The target was the protein component of ribonuclease P from Trichlorobacter, part of the enzyme that trims precursor tRNAs.

Target sequence: HTAVLSARAPYPKKNRLLRRSDYLRLSSAPAPFFRGRTFVLLVMENGLAVPRIGITVSRKVGNAVVRNRIKRLVRELFRHACASLPACDLHLIARRAAADDAGAALLRHELTTALQKIGSR

Starting nanobody, numbered sequentially rather than by an antibody scheme: QVQLVESGGGLVQPGGSLRLSCAASGSSSVFGRMGWYRQAPGEQRESVASMSSKGTTDYADSVKGRFTISRDNAKNTVALQMNSLKPEDTAVYYCHASSTTPDFEISYWGQGTQVTVSS

Modelled complex:
């Protein structure tokens, strides 16, 4: 899988949402920024220099292979959008519809749309 | 980039009136729903009033008959006329707008404007 070999350090710690308190802060609003068929995306300004993303894919979505595939796809899309994003915290929560090949294609489309709406250049 | 800017908050005595306004910038599309939420200290943010682009309104029971929502689709603005204000209406009021397609929903929030009803 050639694409995996080219993805060295594609998700550095400075762009990761790591603390539980950060996730709780993002959950405070009654409606998420983006609600689509394959995920929900929470977004909030963070006052830092860079955007950060946290990714939740529960066991209800699929087995470890499926969940890791979704996380890899989300990281790839975030990395490509990163330079055009404002300094915000993002929390992506995958939904069951993301699990199969059709769902992965739809997730790519939905997340590309959502990230574009945040970055609006 | 979509930005919502609220105005019109302030300090008012019980029984008084205030008019909140919210202008959305950075969008050429009419939002499917615009409205107002509020949050008092230590409480969850709650819906106050909303209006669809077709004019369908929804009000919290606690404000029916006292608050009136209106919007101007061409200007992407929404307003809330608040009459007969009570101390219980004291909160930060947030403008909310949602953009809806058949496939997804996007929500935008303002930074909030303080309303204080006090003797």
């Amino acid at each position: 899988h050639t694409a995996v070999l080219s993805a060295r350090a594609p998700y550095p710690k400075k762009n990761r949402l790591l603390r539980r308190s950060d996730y709780l802060r993002l959950s405070s609003a009654p409606a998420p920024f983006f609600r689509g068929r394959t995920f929900v995306l929470l977004v909030m300004e963070n006052g830092l220099a860079v955007p950060r993303i946290g990714i939740t894919v529960s066991r209800k979505v699929g087995n470890a292979v499926v969940r890791n595939r979704i996380k890899r796809l989300v990281r790839e899309l975030f990395r490509h959008a990163c330079a055009s994003l404002p300094a915000c915290d993002l929390h992506l929560i995958a939904r069951r519809a993301a699990a199969d090949d059709a769902g992965a294609a739809l997730l790519r489309h939905e997340l590309t749309t959502a990230l574009q709406k945040i970055g609006s250049r | 980039q979509v930005q919502l800017v609220e105005s019109g908050g302030g300090l008012v005595q019980p029984g008084g009136s205030l008019r909140l306004s919210c202008a959305a910038s950075g969008s050429s599309s009419v939002f499917g729903r615009m409205g107002w939420y509020r949050q008092a200290p230590g409480e969850q943010r709650e819906s106050v009033a909303s209006m669809s682009s077709k004019g369908t309104t929804d009000y919290a029971d606690s404000v029916k008959g006292r608050f009136t929502i209106s919007r101007d689709n061409a200007k992407n603005t929404v307003a809330l006329q608040m009459n007969s204000l009570k101390p219980e209406d004291t909160a930060v009021y947030y403008c909310h707008a949602s953009s809806t397609t058949p496939d997804f929903e996007i929500s935008y929030w303002g930074q909030g404007t303080q309303v204080t009803v006090s003797s």

The site comprised the target's Phe33–Arg35 strand, its flanking loops and a helix bearing Thr113 and Lys117. The binder's CDR3 lay along the strand, while its framework residues Tyr37, Arg45 and Trp109 rested against target Pro30. All structures and binding effects here are model predictions, not experimental findings.

## Asp103→Leu and Phe104→Ala

Predicted affinity decreased sharply with Asp103→Leu and Phe104→Ala, and no reliable pose emerged. Binder Asp103 had formed a salt bridge with target Arg37, while Phe104 lay against target Phe34 and Thr113. Losing either the charge or the ring could have been responsible.

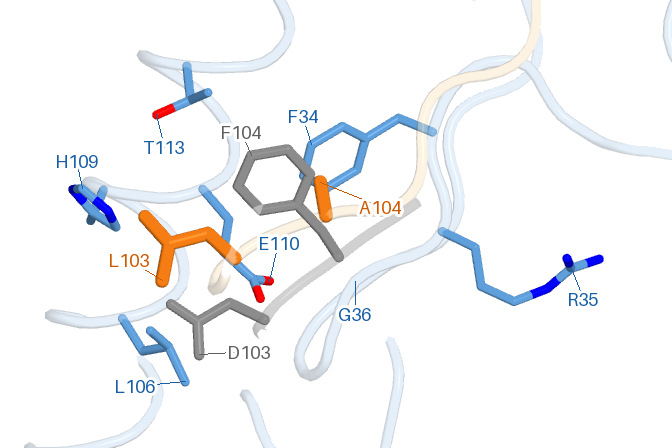
Asp103→Leu and Phe104→Ala overlaid on the parent pose near target Phe34 and Thr113, with old side chains gray, new ones orange and target residues blue. Dashes in these pictures mark polar contacts in a single prediction; the description keeps to bonds found in a majority of the models.

## Phe104→Trp

The Phe104→Trp mutant ranked far lower and could not be placed confidently. Tryptophan kept the aromatic character, so its larger ring system may have fitted poorly against target Phe34 and Thr113.

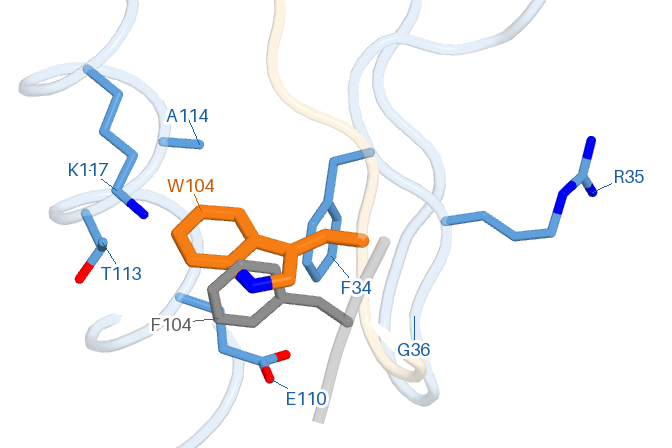
Phe104→Trp beside target Phe34, Thr113 and Lys117.

## Ile106→Gly and Ser107→Ala

With Ile106→Gly and Ser107→Ala, the modelled interface deteriorated severely, leaving the pose uncertain. Binder Ile106 had nestled against target Phe33, Phe34 and Lys117, and Ser107 had made a main-chain hydrogen bond with Phe33. Alanine could in principle keep that bond, making glycine's missing side chain the likelier problem.

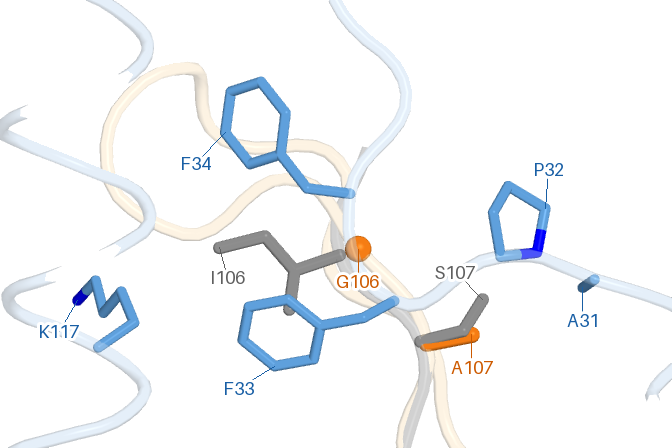
Ile106→Gly and Ser107→Ala on the parent pose, near target Phe33, Phe34 and Lys117.

## Glu105→Tyr

Glu105→Tyr caused a large decrease in predicted affinity and gave no dependable pose. Binder Glu105 had paired with target Arg35 backbone to backbone. That bond needs no particular side chain, so the lost negative charge beside an arginine, or the added bulk, may have mattered.

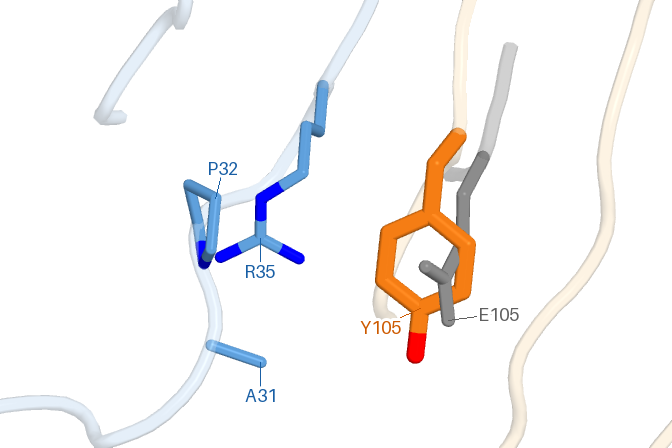
Glu105→Tyr on the parent pose, near target Pro32 and Arg35.

## Asp103→Gln and Phe104→Thr

Combining Asp103→Gln with Phe104→Thr produced a mutant that ranked much lower, with no convincing placement. Glutamine could not replace the charge pairing with target Arg37, and threonine offered far less surface to target Phe34 and Thr113.

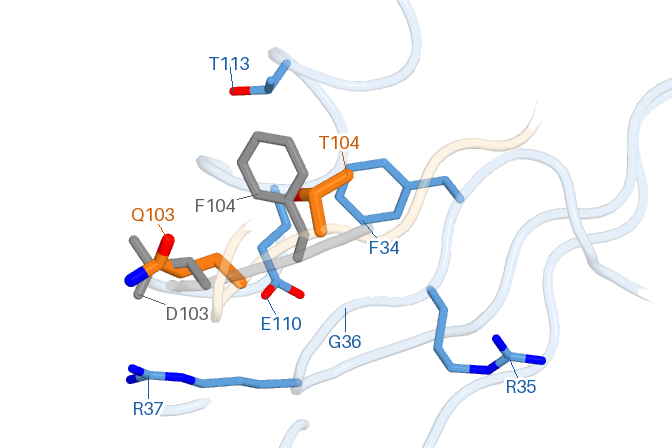
Asp103→Gln and Phe104→Thr on the parent pose, near target Phe34, Arg37 and Thr113.

## Asp103→Asn and Phe104→Trp

Asp103→Asn with Phe104→Trp also ranked far lower and lacked a trustworthy pose. Asparagine removed the charge facing target Arg37, but tryptophan had already done comparable damage alone, so this said little about binder position 103.

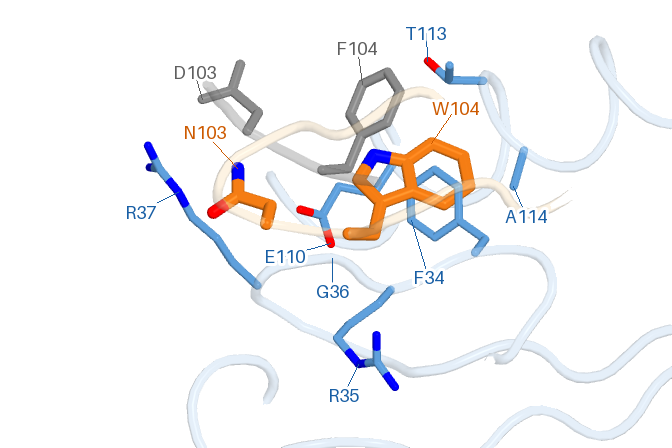
Asp103→Asn and Phe104→Trp on the parent pose, near target Phe34, Arg37 and Thr113.

## Ser107→Asn

Ser107→Asn increased predicted affinity and became the parent sequence. Binder Asn107 kept serine's main-chain bond with target Phe33, while adding contact with Ala31 and a hydrogen bond to the Pro32 backbone. The longer amide side chain apparently reached a polar partner that serine had not.

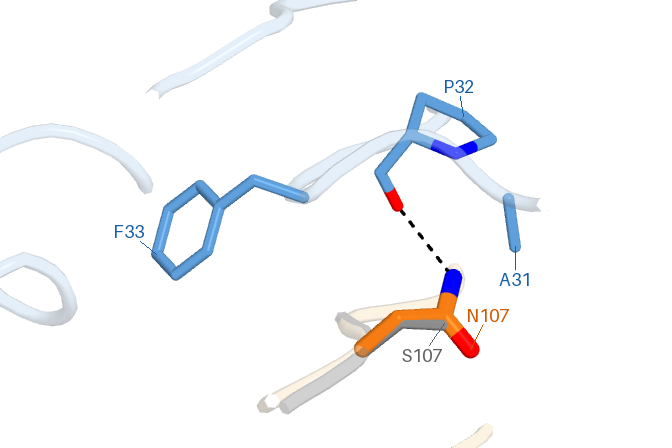
Ser107→Asn beside target Ala31, Pro32 and Phe33.

## Glu105→Val

The modelled interface deteriorated greatly with Glu105→Val. In the new parent, binder Glu105 made both a main-chain bond and a salt bridge with target Arg35. Valine kept only the former, suggesting that the acidic side chain contributed beyond backbone pairing.

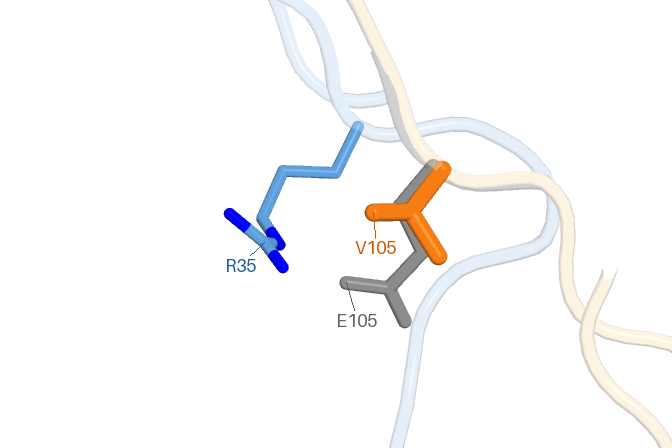
Glu105→Val beside target Arg35.

## Phe104→Ser and Glu105→Trp

Together, Phe104→Ser and Glu105→Trp decreased predicted affinity steeply, and the pose was unresolved. The binder gave up both the ring covering target Phe34 and Thr113 and the carboxylate paired with Arg35. Either loss might have sufficed.

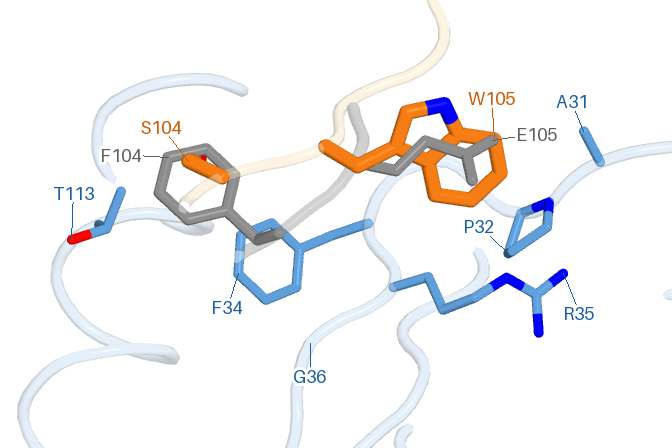
Phe104→Ser and Glu105→Trp on the parent pose, near target Phe34, Arg35 and Thr113.

## Asp103→Arg and Ile106→Lys

The mutant carrying Asp103→Arg and Ile106→Lys ranked far below the parent, without a credible pose. Binder Asp103 by then only grazed target Gly36, Arg37 and Glu110, whereas Ile106 still sat against Phe33, Phe34 and Lys117. New positive charges near Arg37 and Lys117 plausibly caused repulsion, and lysine would suit the aromatic patch poorly.

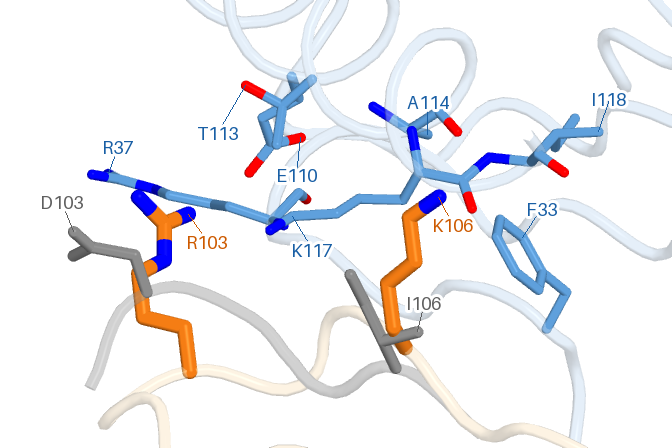
Asp103→Arg and Ile106→Lys on the parent pose, near target Phe33, Arg37 and Lys117.

## Asn107→Leu

Predicted affinity decreased markedly after Asn107→Leu, with no reliable placement. Leucine resembles asparagine in size, but its side chain cannot hydrogen-bond to the backbone of target Pro32. Since serine had held a pose without that bond, greasy bulk in a polar spot probably added to the cost.

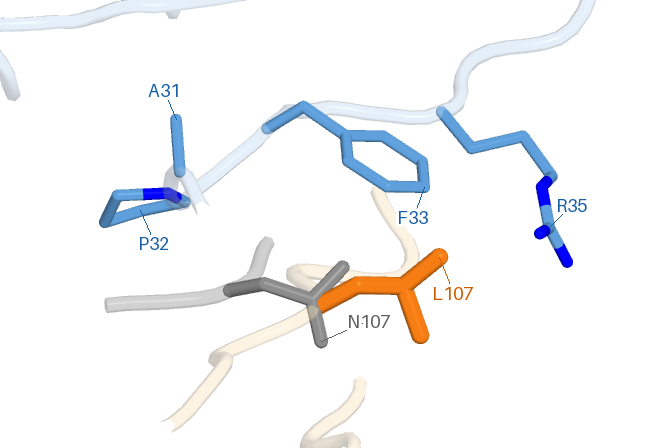
Asn107→Leu beside target Ala31, Pro32 and Phe33.

## Ile106→Asn and Asn107→Val

Ile106→Asn plus Asn107→Val made the modelled interface deteriorate badly, and its geometry became uncertain. This reversed the binder's polarity pattern, putting an amide where target Phe33 and Phe34 had met hydrocarbon and removing the one that bonded to Pro32.

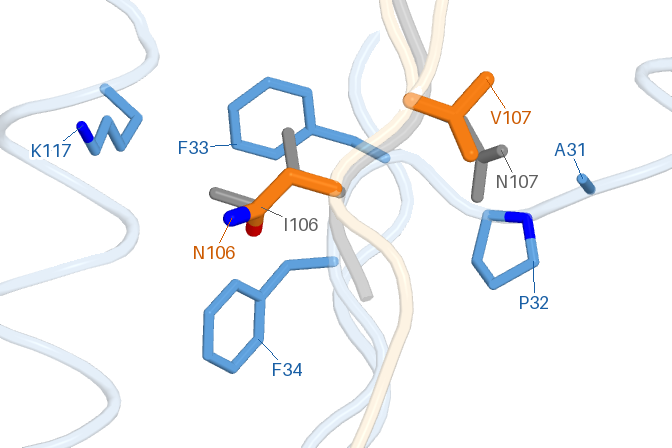
Ile106→Asn and Asn107→Val on the parent pose, near target Pro32, Phe33 and Phe34.

## Ser99→Glu and Ile106→Val

With Ser99→Glu and Ile106→Val, the modelled interface improved, and both entered the parent sequence. Binder Ser99 had made no lasting contact, but Glu99 formed a salt bridge with target Lys117. Val106 retained isoleucine's contacts with Phe33, Phe34 and Lys117, and binder Phe104 now reached Lys117 too. The new charge pair was an attractive explanation, although neither substitution was tested alone.

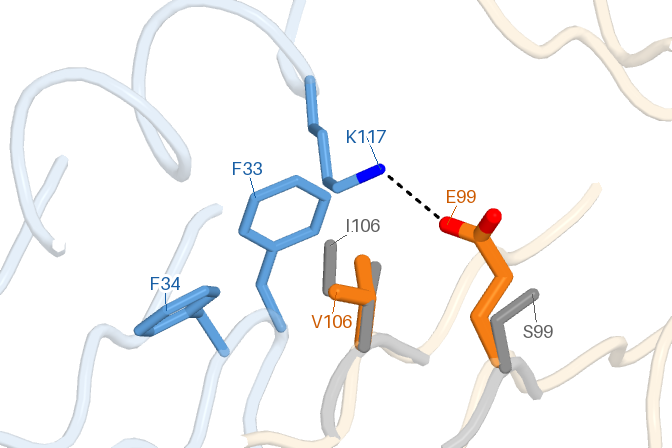
Ser99→Glu and Ile106→Val beside target Phe33, Phe34 and Lys117.

## Phe104→Tyr

Phe104→Tyr ranked much lower. The binder shifted, and its ring left target Phe34, Thr113 and Lys117 to lie against Ile93. The contacts did not reveal why one added hydroxyl had such an effect.

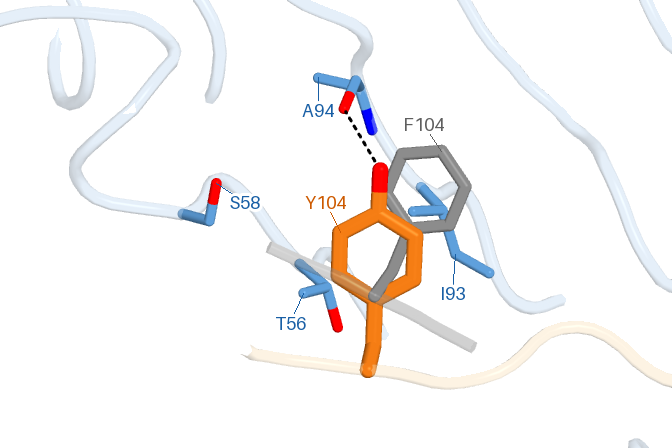
Phe104→Tyr near target Thr56, Ser58 and Ile93, with the parent binder overlaid on the new pose.

## Glu105→Asp and Val106→Ile

A large decrease in predicted affinity followed Glu105→Asp and Val106→Ile, with no dependable pose. Isoleucine had fitted against target Phe33, Phe34 and Lys117 in earlier parents, so suspicion fell on aspartate, which is shorter and less suited to strands. This parent's Glu105 showed only the main-chain bond with target Arg35, however, so a lost salt bridge could not be assumed.

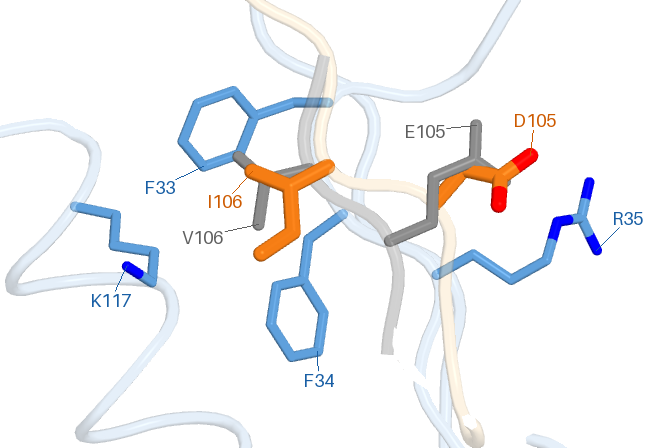
Glu105→Asp and Val106→Ile on the parent pose, near target Phe33, Arg35 and Lys117.

## Phe104→Tyr and Glu105→Trp

Pairing Phe104→Tyr with Glu105→Trp ranked far lower and left the binder's position unclear. Tyrosine alone had already displaced this parent from target Phe34, Thr113 and Lys117, and a bulky ring opposite Arg35 brought no rescue.

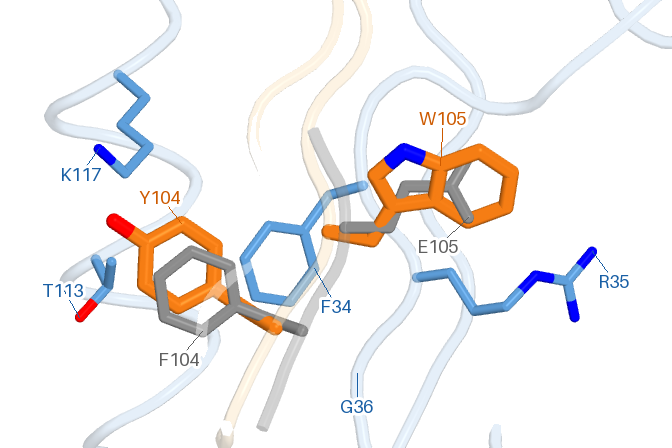
Phe104→Tyr and Glu105→Trp on the parent pose, near target Phe34, Arg35 and Lys117.

## Phe104→Gln and Val106→Glu

The modelled interface deteriorated drastically with Phe104→Gln and Val106→Glu, yielding no convincing pose. Both hydrophobic binder residues covering target Phe34 became polar. Any attraction between glutamate and target Lys117 apparently could not compensate.

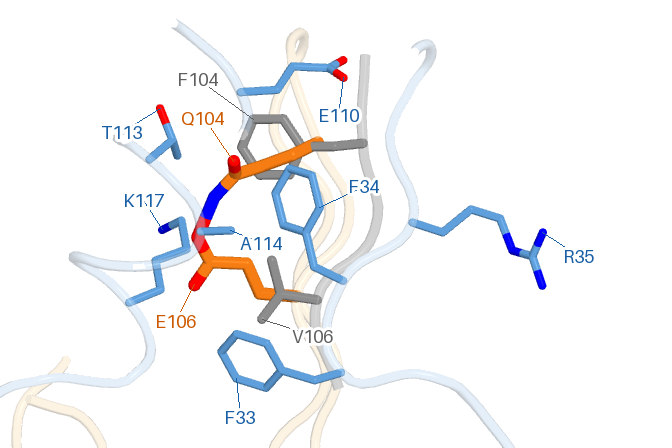
Phe104→Gln and Val106→Glu on the parent pose, near target Phe33, Phe34 and Lys117.

## Glu105→Gln and Asn107→Tyr

Glu105→Gln and Asn107→Tyr decreased predicted affinity substantially. The main-chain bonds with target Arg35 and Phe33 survived, as did contact with Ala31. The hydrogen bond to Pro32 disappeared along with the charge at binder position 105, suggesting that backbone pairing alone was insufficient.

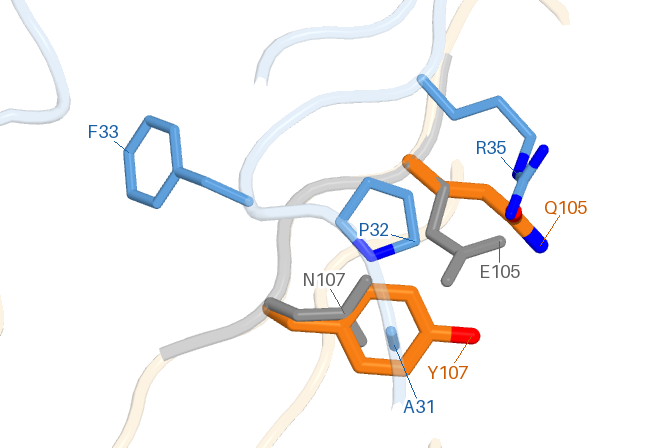
Glu105→Gln and Asn107→Tyr beside target Ala31, Pro32, Phe33 and Arg35.

## Ser98→Leu and Phe104→Tyr

The Ser98→Leu and Phe104→Tyr mutant ranked higher, and both substitutions were kept. Binder Tyr104 occupied phenylalanine's place against target Phe34, Thr113 and Lys117, while Leu98, like serine, made no persistent target contact. Because tyrosine alone had ranked much lower on the same parent, leucine evidently changed how it was tolerated, perhaps by steadying CDR3. The contacts did not explain this, and leucine was never tested alone.

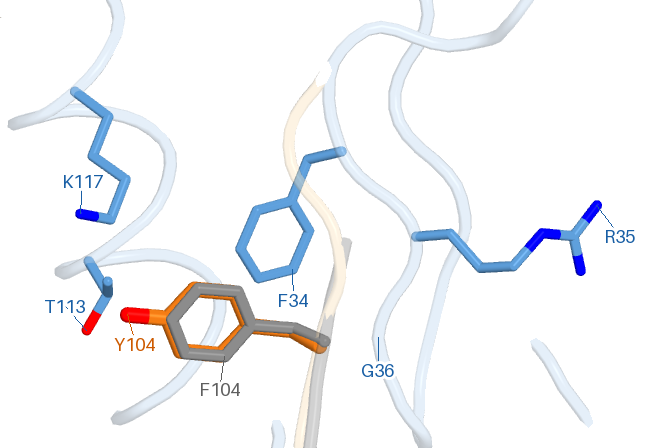
Phe104→Tyr beside target Phe34, Thr113 and Lys117.

That mutant was the best overall, ranking far above the start with a confidently predicted interface. It carried Ser98→Leu, Ser99→Glu, Phe104→Tyr, Ile106→Val and Ser107→Asn.

Final sequence: QVQLVESGGGLVQPGGSLRLSCAASGSSSVFGRMGWYRQAPGEQRESVASMSSKGTTDYADSVKGRFTISRDNAKNTVALQMNSLKPEDTAVYYCHALETTPDYEVNYWGQGTQVTVSS

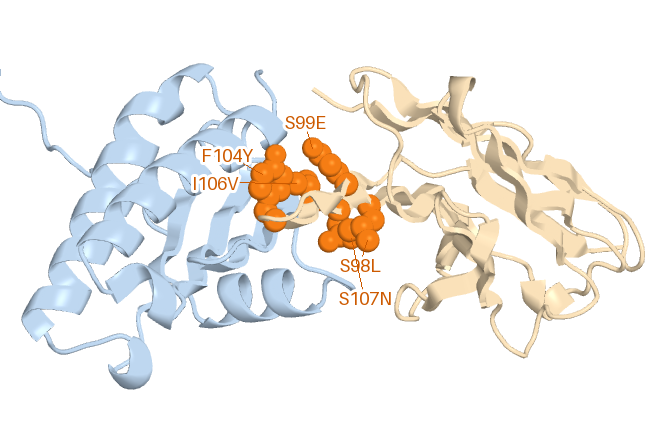
The final complex, with the target pale blue, the binder pale orange and side chains differing from the start as orange spheres.

The predictions favored a CDR3 that paired backbones with target Phe33 and Arg35 while covering the patch formed by Phe33, Phe34, Thr113 and Lys117. That meant a single aromatic ring at binder position 104 (phenylalanine, or tyrosine when accompanied by Leu98) and valine or isoleucine at 106. Around them, the models preferred Asn107 for the target's Pro32 backbone, Glu105 opposite Arg35 and, tested only alongside Val106, Glu99 for Lys117. Binder Tyr108 against target Phe33 and the framework contacts with Pro30 persisted but were never varied, and Asp103 was no longer a steady contact.

The predictions disfavored tryptophan at 104, hydrophobic bulk at 107 and every replacement tried for Glu105. Small or strongly polar residues at 104 and 106, and added positive charge near the target's basic residues, also looked best avoided, though that evidence came from double mutants.